Student: The target is a GDSL family lipase from bacteria, and the binder is a small designed protein. The two starting sequences are these.
Target sequence: MPEDAQSLALIGGQVSIEGAVSIEATADGVHPWRLPVAERELFEPSVVNKASMPAGVRLTFVSDTSSVTLQIVNSGVEPDPPWIFDLLVDGELHQRVAPPADVDRIDFTDLAPGEHRLELYLPSQYAPVVVRALLIDAGATVQGWQDERRRIVFYGSSITHCRHAAGPSETWPALVARQFDLHLTSLGYGGDCHMDPMVGRMIRDLPADFIGLKIGINMMGALSASDRSFRALAIGLIRTIRDGHPDTPLAVVSPICHPPNETTENAAGMTLEKMRQRLAEACDVLHAYGDNNLHYVDGLSVMGTDDVGLYVDGIHPSAEGYRFLAKGWAREVAPKLGLS
Starting binder: MDLIEKIKSLSKLDDFDELYEKLKEIKDELEKDPDIEVILNKADTYINDYPVEAIMFLIKYKKEGKNRLHWFHKIKYEDDPIEFYDVEFEKKK

Co-folded model of the target and the binder:
């Protein structure tokens, strides 16, 4: 940053922190959360851990600055893959920065002249991000960006959290949200998507014009439900959400392909094939009770057996895999929600 | 058949770089047949929030007019591959 940089207020000023559910002000800076942090003890501790990571969270404002500096609290941990920050200018990726582990500032430079809408995406995962300061050119203007786009809320597993995306603005939820000109809230909780009742209550209370659920795979691995209970949990989750979103277009996407778990029962007697069947049944029953804006989508239509070569480790998509998933979601899910 | 036994024997290697290179030799030999595609990746996966190295090795081929896939997935520090599968699939258009 130039020596005469100005520091922007992170709370109560022109900068908005979008995609967070709540903001925690600390002595060291601002910590965006993907749950209501004042009620964090009501959530499973592992969910709290994943919600502390700012997937889909971005700092937004309008400015004619030529440079932006983000200062953060250094975690002392070298992430692998490294933390990546994306700066978007007028909706297009301007610069992607992967700082060294011991660096506590991230610089974005060479912004074109004139006023632009700026979105600075924080790293999706590994650890919480505490923002100390946001700096721009001393003489630059700053205005708040009033984001009036329709809102989408996604809930899902590590495959929604998107560890291997090319950057935080290229997770499949972020790609989908930009494709359809939507405001994103991404509730991907790596390893921790189990249809928790408190997550259902949170989604019930969040503003949303569209809701996308992609559920099952974490419950397969964690033995969170047998075939006896899985459908009941899905119905309960959806009905809880409906208490705050009675008519909101809502998609339930079953797991994408994972060959080891498709037909081989886990210790709870569950398979991915059964989970898909139970989610479809849940949606059919709720539709019969009048829920005409609830839509089931088979996850195999999004990423099926032919697509498993797009995984990096046998279960998680690569960066190319997440772009492929976003295209599949846009093809198979978006039309059912009225997004085309 | 001898291929599956060879892969199982190789999967006992603790050195994942060596395992990857030996699997790459198998990939290169198999792909001399234009009807065979092999996908080989090494990356971290997460088990209960802990990163563990994993290798994915997929053989896509045709048998009796049908598309088939052999699937192999090895997680570091496990003695045997987690799974081998021979599944039928349909290619997307």
């Amino acid at each position: 940053m130039p020596e005469d940089a100005q520091s922007l207020a992170l709370i109560g000023g022109q900068v908005s922190i979008e995609g967070a559910v709540s903001i925690e002000a600390t002595a060291d800076g601002v910590h965006p959360w993907r749950l209501p942090v004042a009620e964090r003890e009501l959530f499973e501790p592992s969910v709290v851990n994943k919600a502390s990571m700012p997937a889909g969270v971005r700092l937004t404002f309008v400015s004619d600055t030529s440079s932006v500096t983000l200062q953060i609290v250094n975690s002392g941990v070298e992430p692998d893959p490294p933390w990546i920050f994306d700066l978007l200018v007028d909706g297009e990726l301007h610069q992607r920065v992967a700082p060294p582990a011991d660096v506590d500032r991230i610089d974005f430079t060479d912004l074109a002249p004139g006023e632009h809408r700026l979105e600075l995406y924080l790293p999706s995962q590994y650890a919480p991000v505490v923002v100390r300061a946001l700096l721009i050119d001393a003489g630059a203007t700053v205005q708040g960006w009033q984001d009036e786009r329709r809102r989408i809320v996604f809930y899902g597993s590590s495959i929604t959290h998107c560890r291997h995306a090319a950057g935080p603005s290229e997770t499949w939820p972020a790609l989908v949200a930009r494709q359809f000109d939507l405001h994103l809230t991404s509730l991907g909780y790596g390893g921790d998507c189990h249809m928790d009742p408190m997550v259902g209550r949170m989604i019930r209370d969040l503003p949303a014009d569209f809701i996308g659920l992609k559920i099952g795979i974490n419950m397969m691995g964690a033995l969170s439900a047998s075939d006896r209970s899985f459908r009941a949990l899905a119905i309960g989750l959806i009905r809880t959400i409906r208490d705050g979103h009675p008519d909101t277009p809502l998609a339930v996407v079953s797991p994408i392909c994972h060959p080891p778990n498709e037909t081989t029962e886990n210790a709870a007697g569950m398979t991915l094939e059964k989970m898909r069947q139970r989610l479809a049944e849940a949606c059919d029953v709720l539709h019969a009770y009048g829920d005409n804006n609830l839509h089931y989508v088979d996850g195999l239509s999004v990423m099926g057996t032919d697509d498993v070569g797009l995984y990096v480790d046998g279960i998680h998509p690569s960066a190319e895999g997440y772009r492929f998933l976003a295209k599949g979601w846009a093809r198979e899910v978006a039309p059912k929600l009225g997004l085309s | 058949m001898d291929l599956i036994e060879k892969i199982k024997s190789l999967s006992k290697l603790d050195d994942f770089d060596e395992l990857y290179e030996k699997l790459k030799e198998i990939k290169d030999e198999l792909e001399k047949d234009p009807d065979i595609e092999v996908i080989l990746n090494k990356a971290d996966t997460y088990i209960n929030d802990y990163p563990v190295e994993a290798i994915m090795f997929l053989i896509k081929y045709k048998k009796e007019g049908k598309n088939r896939l052999h699937w192999f997935h090895k997680i570091k520090y496990e003695d045997d591959p987690i799974e081998f599968y021979d599944v039928e699939f349909e290619k997307k258009k």

Tutor: All the structures here are computed, and every effect on binding I report is a calculation's estimate, not a laboratory measurement.

Student: Take T45A first. Thr45 is on the binder's first strand. What does the replacement do?

Tutor: The mutant ranks worse, so the starting design remains the incumbent. Binder Thr45 hydrogen-bonds to the target's Asp313 and packs against it. Alanine has no hydroxyl to offer, which probably accounts for the drop, and the model no longer places the mutant on the target with any confidence.

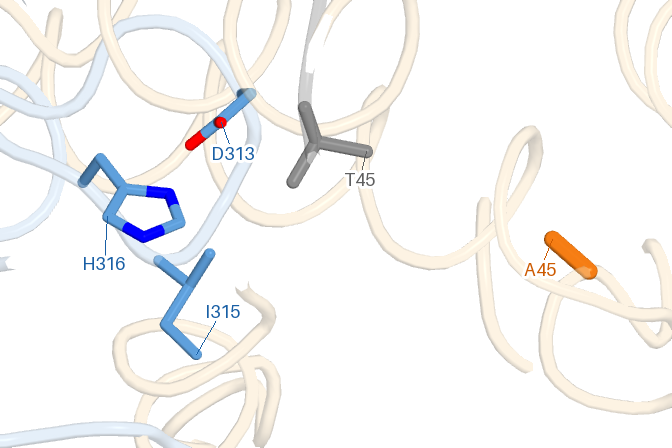
T45A laid onto the earlier design's pose, with the old side chain in gray, the new one in orange and the target's Asp313, Ile315 and His316 in blue. Throughout, dashed lines are the polar contacts of just the one model drawn; the text counts only contacts that most of the models share.

Student: Next is Y46F/M56F/E83K, with one replacement on each of strands 1, 2 and 4.

Tutor: Predicted affinity is essentially unchanged, and the incumbent stays. Binder Tyr46 both hydrogen-bonds to and packs on the target's Arg163; Phe46 keeps only the packing. Met56 touches the target's Gly309, Tyr311 and Gly314, while Phe56 keeps Gly314 alone. Residue 83 has no steady target contact either way. Elsewhere, binder Trp71 gains the target's Val308, but His73 loses its hydrogen bond to the backbone of Asp313 and its packing there. Gains and losses may roughly cancel, though the three replacements can't be separated.

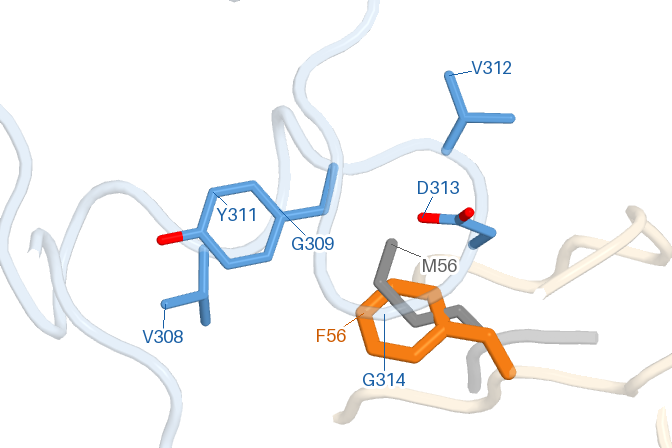
M56F beside the target's Val308, Gly309, Tyr311, Val312, Asp313 and Gly314.

Student: What about L69F, on the binder's third strand?

Tutor: This one ranks better and becomes the incumbent. Leu69 only grazes the target's Thr305 and Val308, whereas Phe69 packs on Thr305 and Asp306. The likely reason is size: a larger side chain covers more of the target. The whole pose also shifts. Binder Thr45 gains a hydrogen bond to the target's His164, Tyr46 now packs on Asp80, and binder Asp44 is no longer close to Asp80, a residue of the same charge. In exchange, binder Phe89 loses Asp306 and Lys92 loses its salt bridge with Asp307.

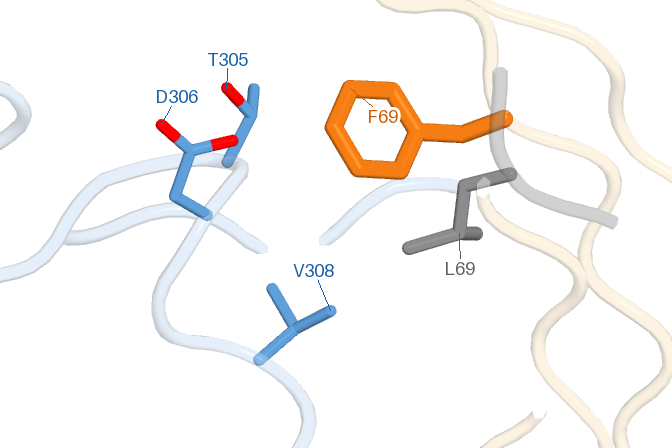
L69F beside the target's Thr305, Asp306 and Val308.

Student: Then K42L, back on strand 1. Does swapping a charged residue for a greasy one matter there?

Tutor: Predicted affinity falls a long way, and the L69F design stays the incumbent. Lys42 has no steady contact with the target, so the contacts don't explain the result. All the model shows is that the mutant loses its well-defined placement.

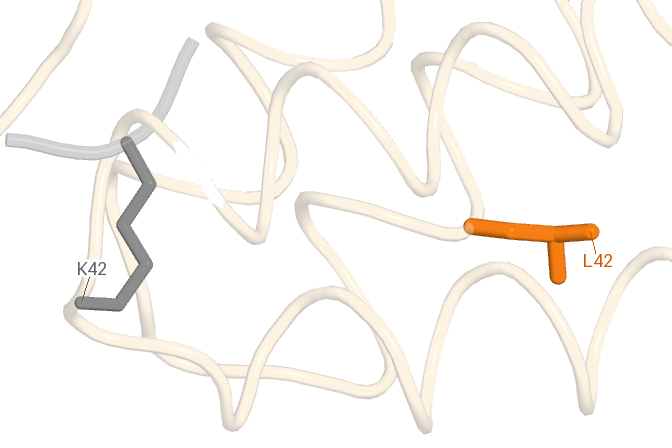
K42L laid onto the earlier design's pose, where no target residue is close enough to be drawn.

Student: N48V/A54N/E90F changes a loop residue, one on strand 2 and one on strand 4.

Tutor: The mutant is predicted to impair binding, and the incumbent is kept. Beforehand, binder Ala54 packs on the target's Asp313, while Asn48 and Glu90 make only marginal contact with Gly191 and Thr305. Afterwards none of the three has a reliable position. With three replacements made together, the blame can't be assigned.

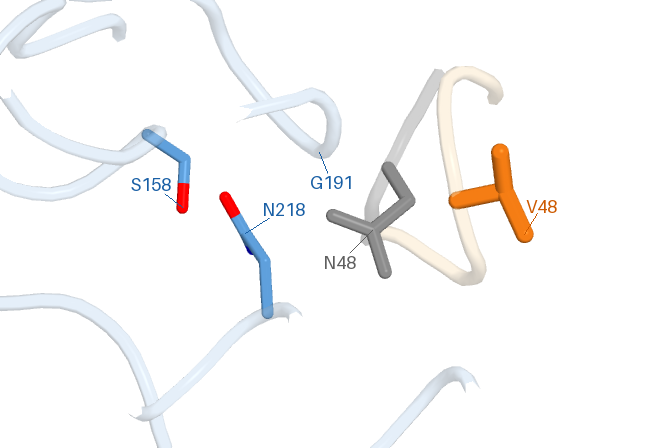
N48V laid onto the earlier design's pose, near the target's Ser158, Gly191 and Asn218.

Student: And W71A/V87L/K92Q, on strand 3, strand 4 and the loop after it?

Tutor: It ranks far worse, so nothing is carried forward. In the incumbent, binder Trp71 packs on the target's Pro259, Pro260 and Gly314, Val87 lightly touches the same two prolines, and Lys92 forms a salt bridge with Glu273. Alanine gives up most of tryptophan's surface and glutamine gives up lysine's charge, so either could plausibly contribute. The mutant doesn't show which matters.

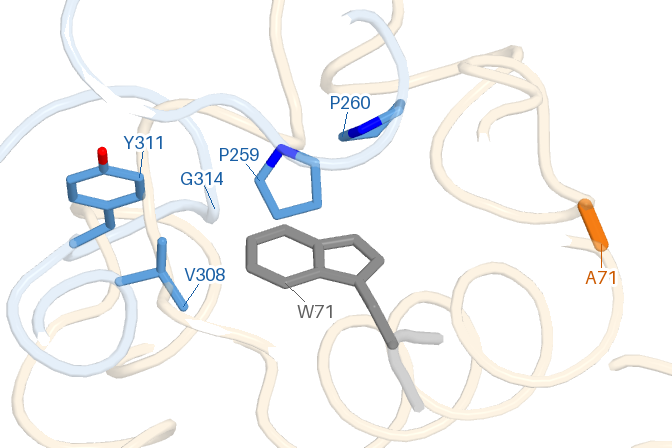
W71A laid onto the earlier design's pose, near the target's Pro259, Pro260, Val308, Tyr311 and Gly314.

Student: F69E/Y85A/V87I returns to position 69 and adds two replacements on strand 4.

Tutor: Predicted affinity is much lower, and the incumbent holds. Phe69 packs on the target's Thr305 and Asp306, and binder Tyr85 packs on Pro260. Glutamate at 69 would put a negative charge near the target's Asp306, and alanine at 85 removes an aromatic ring. Both look unfavorable, but this remains an inference about a joint change.

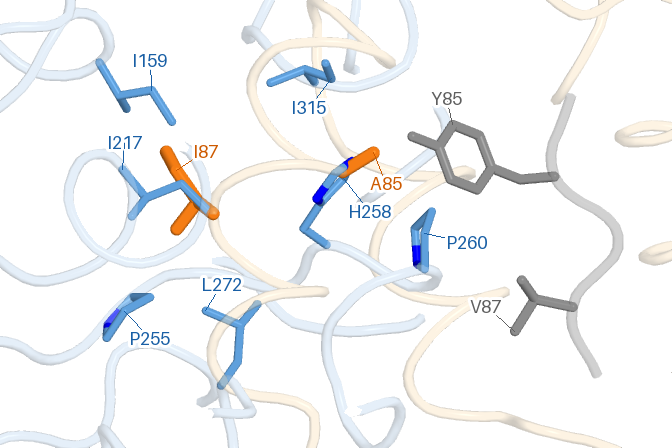
V87I and Y85A laid onto the earlier design's pose, near the target's Ile159, Ile217, Pro255, His258, Pro260, Leu272 and Ile315.

Student: Now a single replacement on strand 2, A54V.

Tutor: It ranks far worse, and the incumbent is unchanged. Ala54 sits against the target's Asp313, and with valine the modelled placement becomes unreliable. Valine is bulkier, so a lack of room is a reasonable guess. The earlier mutant carrying the larger Asn54 also did poorly, though in company.

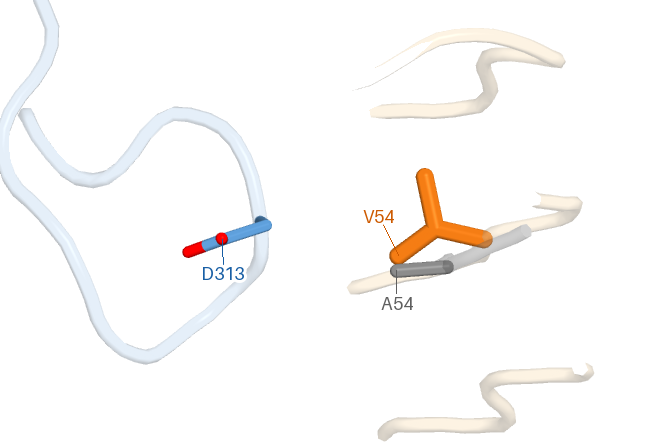
A54V laid onto the earlier design's pose, beside the target's Asp313.

Student: P51I is at the start of that same strand. How does it do?

Tutor: It is predicted to impair binding severely, so Pro51 stays. This proline has no steady contact with the target, and the interface offers no explanation.

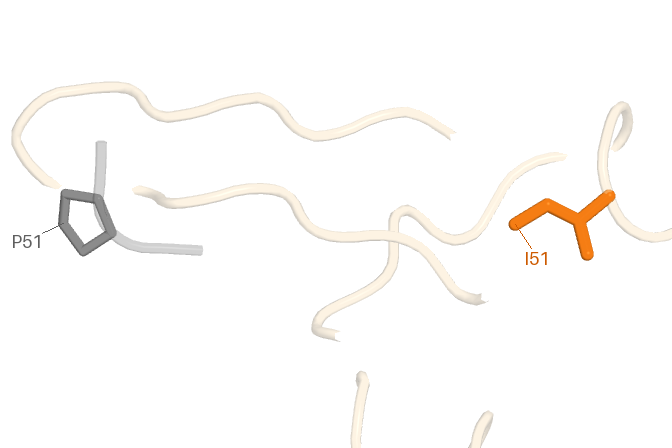
P51I laid onto the earlier design's pose, where no target residue is close enough to be drawn.

Student: Y46K/M56E/K91R puts charges at 46 and 56 and trades one positive residue for another at 91.

Tutor: Predicted affinity drops sharply, and the incumbent survives. There, binder Tyr46 hydrogen-bonds to the target's Asp80 and packs on Asp80 and Arg163, Met56 packs on Gly314, and Lys91 pairs with Asp306. Lys46 would bring a positive charge near Arg163, and Glu56 swaps an apolar side chain for a charged one. Either might hurt, but the three aren't separated.

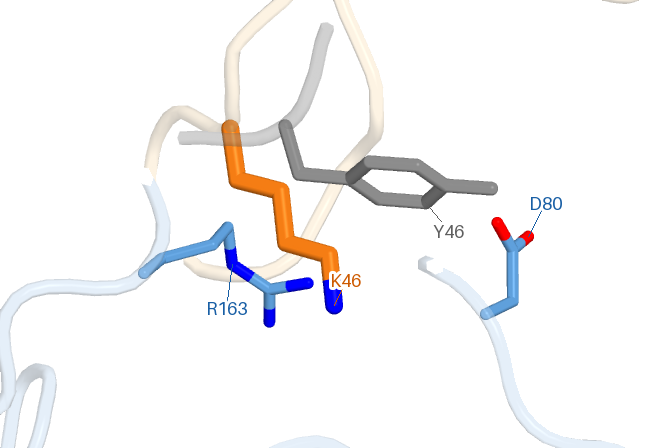
Y46K laid onto the earlier design's pose, near the target's Asp80 and Arg163.

Student: What does D49N do, in the loop between strands 1 and 2?

Tutor: The mutant ranks better and is the new incumbent. Asp49 has a salt bridge with the target's Lys50. Asn49 instead hydrogen-bonds to both Lys50 and Asp192 and packs on Gly191. A neutral side chain probably suits this spot because it can approach the target's Asp192 without two negative charges meeting. Binder Asn48 also gains packing on Gly221, and Phe89 on Val308.

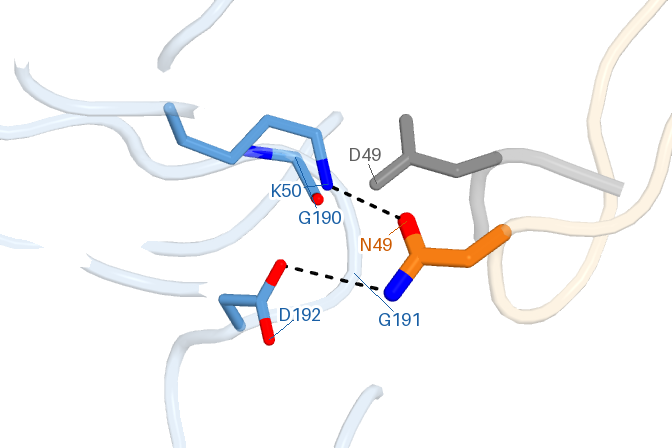
D49N, with the old binder laid onto the new pose, near the target's Lys50, Gly190, Gly191 and Asp192.

Student: A43I enlarges a small residue on strand 1. What follows?

Tutor: Predicted affinity falls heavily, and the D49N design remains the incumbent. Ala43 packs on the target's Val312 and Asp313. Isoleucine is apolar too, so its extra bulk is the likelier problem; the model finds no dependable placement for it.

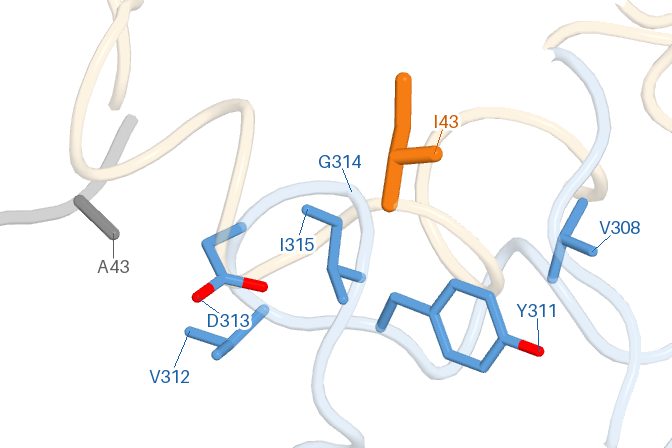
A43I laid onto the earlier design's pose, near the target's Val308, Tyr311, Val312, Asp313, Gly314 and Ile315.

Student: Could position 49 take a positive charge, as in N49R?

Tutor: It ranks far worse, and Asn49 is retained. The contacts at stake are the hydrogen bonds to the target's Lys50 and Asp192 and the packing on Gly191. Arginine is much larger and shares Lys50's charge, which may be why the pose is no longer trustworthy.

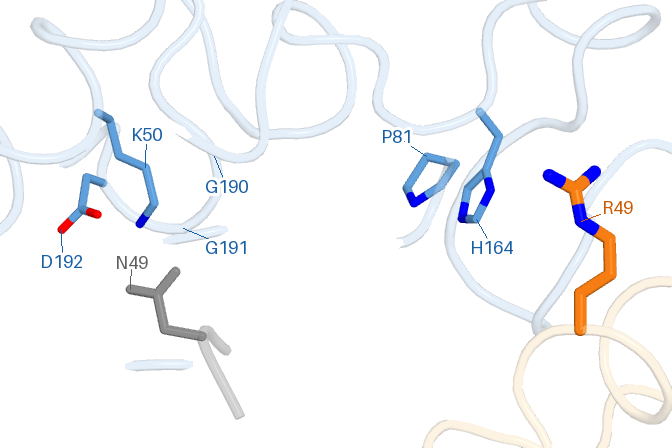
N49R laid onto the earlier design's pose, near the target's Lys50, Pro81, His164, Gly190, Gly191 and Asp192.

Student: V87R tests strand 4 by itself.

Tutor: The replacement is predicted to impair binding badly, and the incumbent stays. Val87 now packs properly on the target's Pro259 and Pro260. A charged side chain is a poor match for that apolar pair, which is the probable cause.

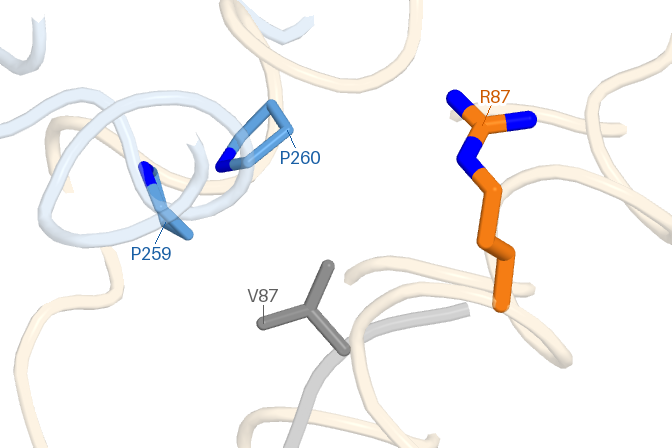
V87R laid onto the earlier design's pose, beside the target's Pro259 and Pro260.

Student: And V87N, which is polar but uncharged?

Tutor: Its predicted affinity is also far lower, so valine is kept. The same two prolines are involved, and asparagine's polarity again seems ill suited to them. Charge, then, needn't be present for the position to fail.

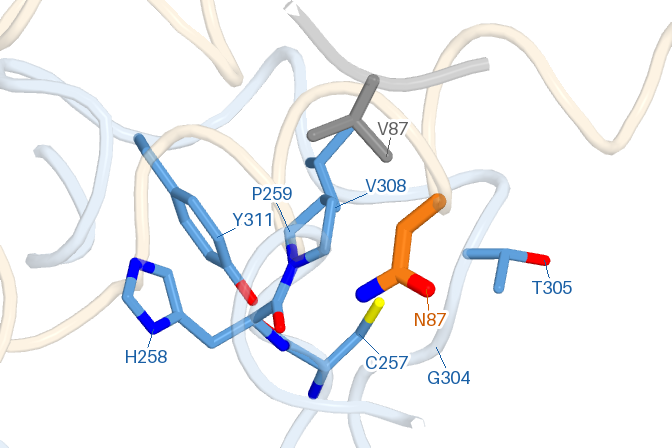
V87N laid onto the earlier design's pose, near the target's Cys257, His258, Pro259, Gly304, Thr305, Val308 and Tyr311.

Student: A43W goes back to strand 1 with a large aromatic.

Tutor: It ranks far worse, leaving the incumbent in place. Ala43 has the same neighbors as before, the target's Val312 and Asp313, and tryptophan fares no better than isoleucine. Excess size remains the simplest inference.

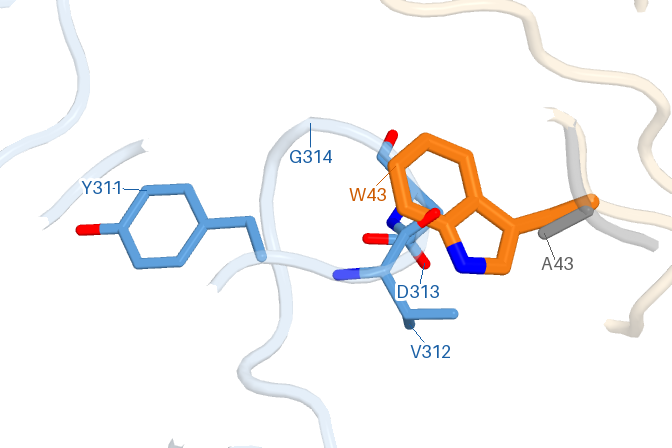
A43W laid onto the earlier design's pose, near the target's Tyr311, Val312, Asp313 and Gly314.

Student: Y46E/N48D/H70F places two acids near the first loop and a phenylalanine on strand 3.

Tutor: This mutant ranks far better and takes over as the incumbent. Tyr46 packs on the target's Arg163; Glu46 forms a salt bridge with Lys50, a pairing of opposite charges that may well help. Asp48 keeps Asn48's packing on Gly221, and residue 70 has no steady target contact before or after. Binder Thr45 gains a hydrogen bond to His316, and Phe69 moves onto Pro259 and Pro260, leaving Asp306. Asn49 loses Gly191, and Trp71 loses Pro259. The gain belongs to the trio, not to any one member.

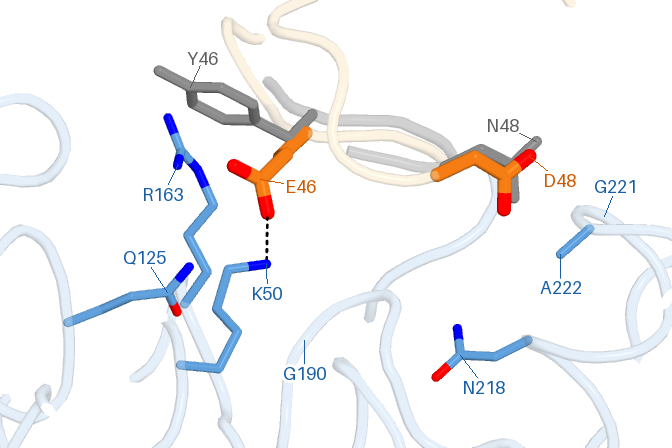
Y46E and N48D near the target's Lys50, Gln125, Arg163, Gly190, Asn218, Gly221 and Ala222.

Student: So which design is best overall?

Tutor: That last mutant, which carries L69F, D49N and Y46E/N48D/H70F together. It ranks far better than the starting design.
Final binder: MDLIEKIKSLSKLDDFDELYEKLKEIKDELEKDPDIEVILNKADTEIDNYPVEAIMFLIKYKKEGKNRFFWFHKIKYEDDPIEFYDVEFEKKK

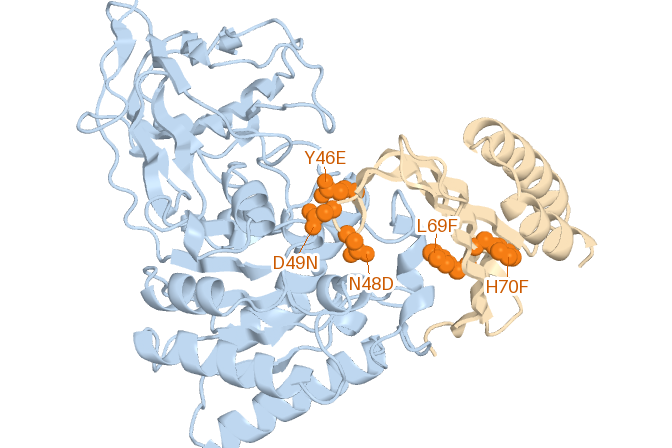
The whole final complex, with the target in pale blue, the binder in pale orange and the side chains that differ from the start as orange spheres.

Student: What, then, does this target want from a binder?

Tutor: The predictions favor an apolar patch facing the target's Pro259, Pro260 and Val308. Phe69 serves it better than leucine, and Val87 shouldn't become arginine or asparagine. Leucine and isoleucine at 87 were tried only in company, so they remain open. Trp71 and Tyr85 also pack here, but their loss was never tested alone.

Near the target's Val312 and Asp313, keep Ala43 and Ala54 small, and keep Thr45 for its hydrogen bonds, which in the final model reach His164, Asp313 and His316. Around Lys50 and Asp192, a neutral Asn49 is favored over aspartate and strongly over arginine. Glu46 looks promising opposite Lys50, though its support comes from a joint change.

Finally, leave Lys42 and Pro51 alone: replacing either is predicted to be very costly, for reasons the contacts don't reveal.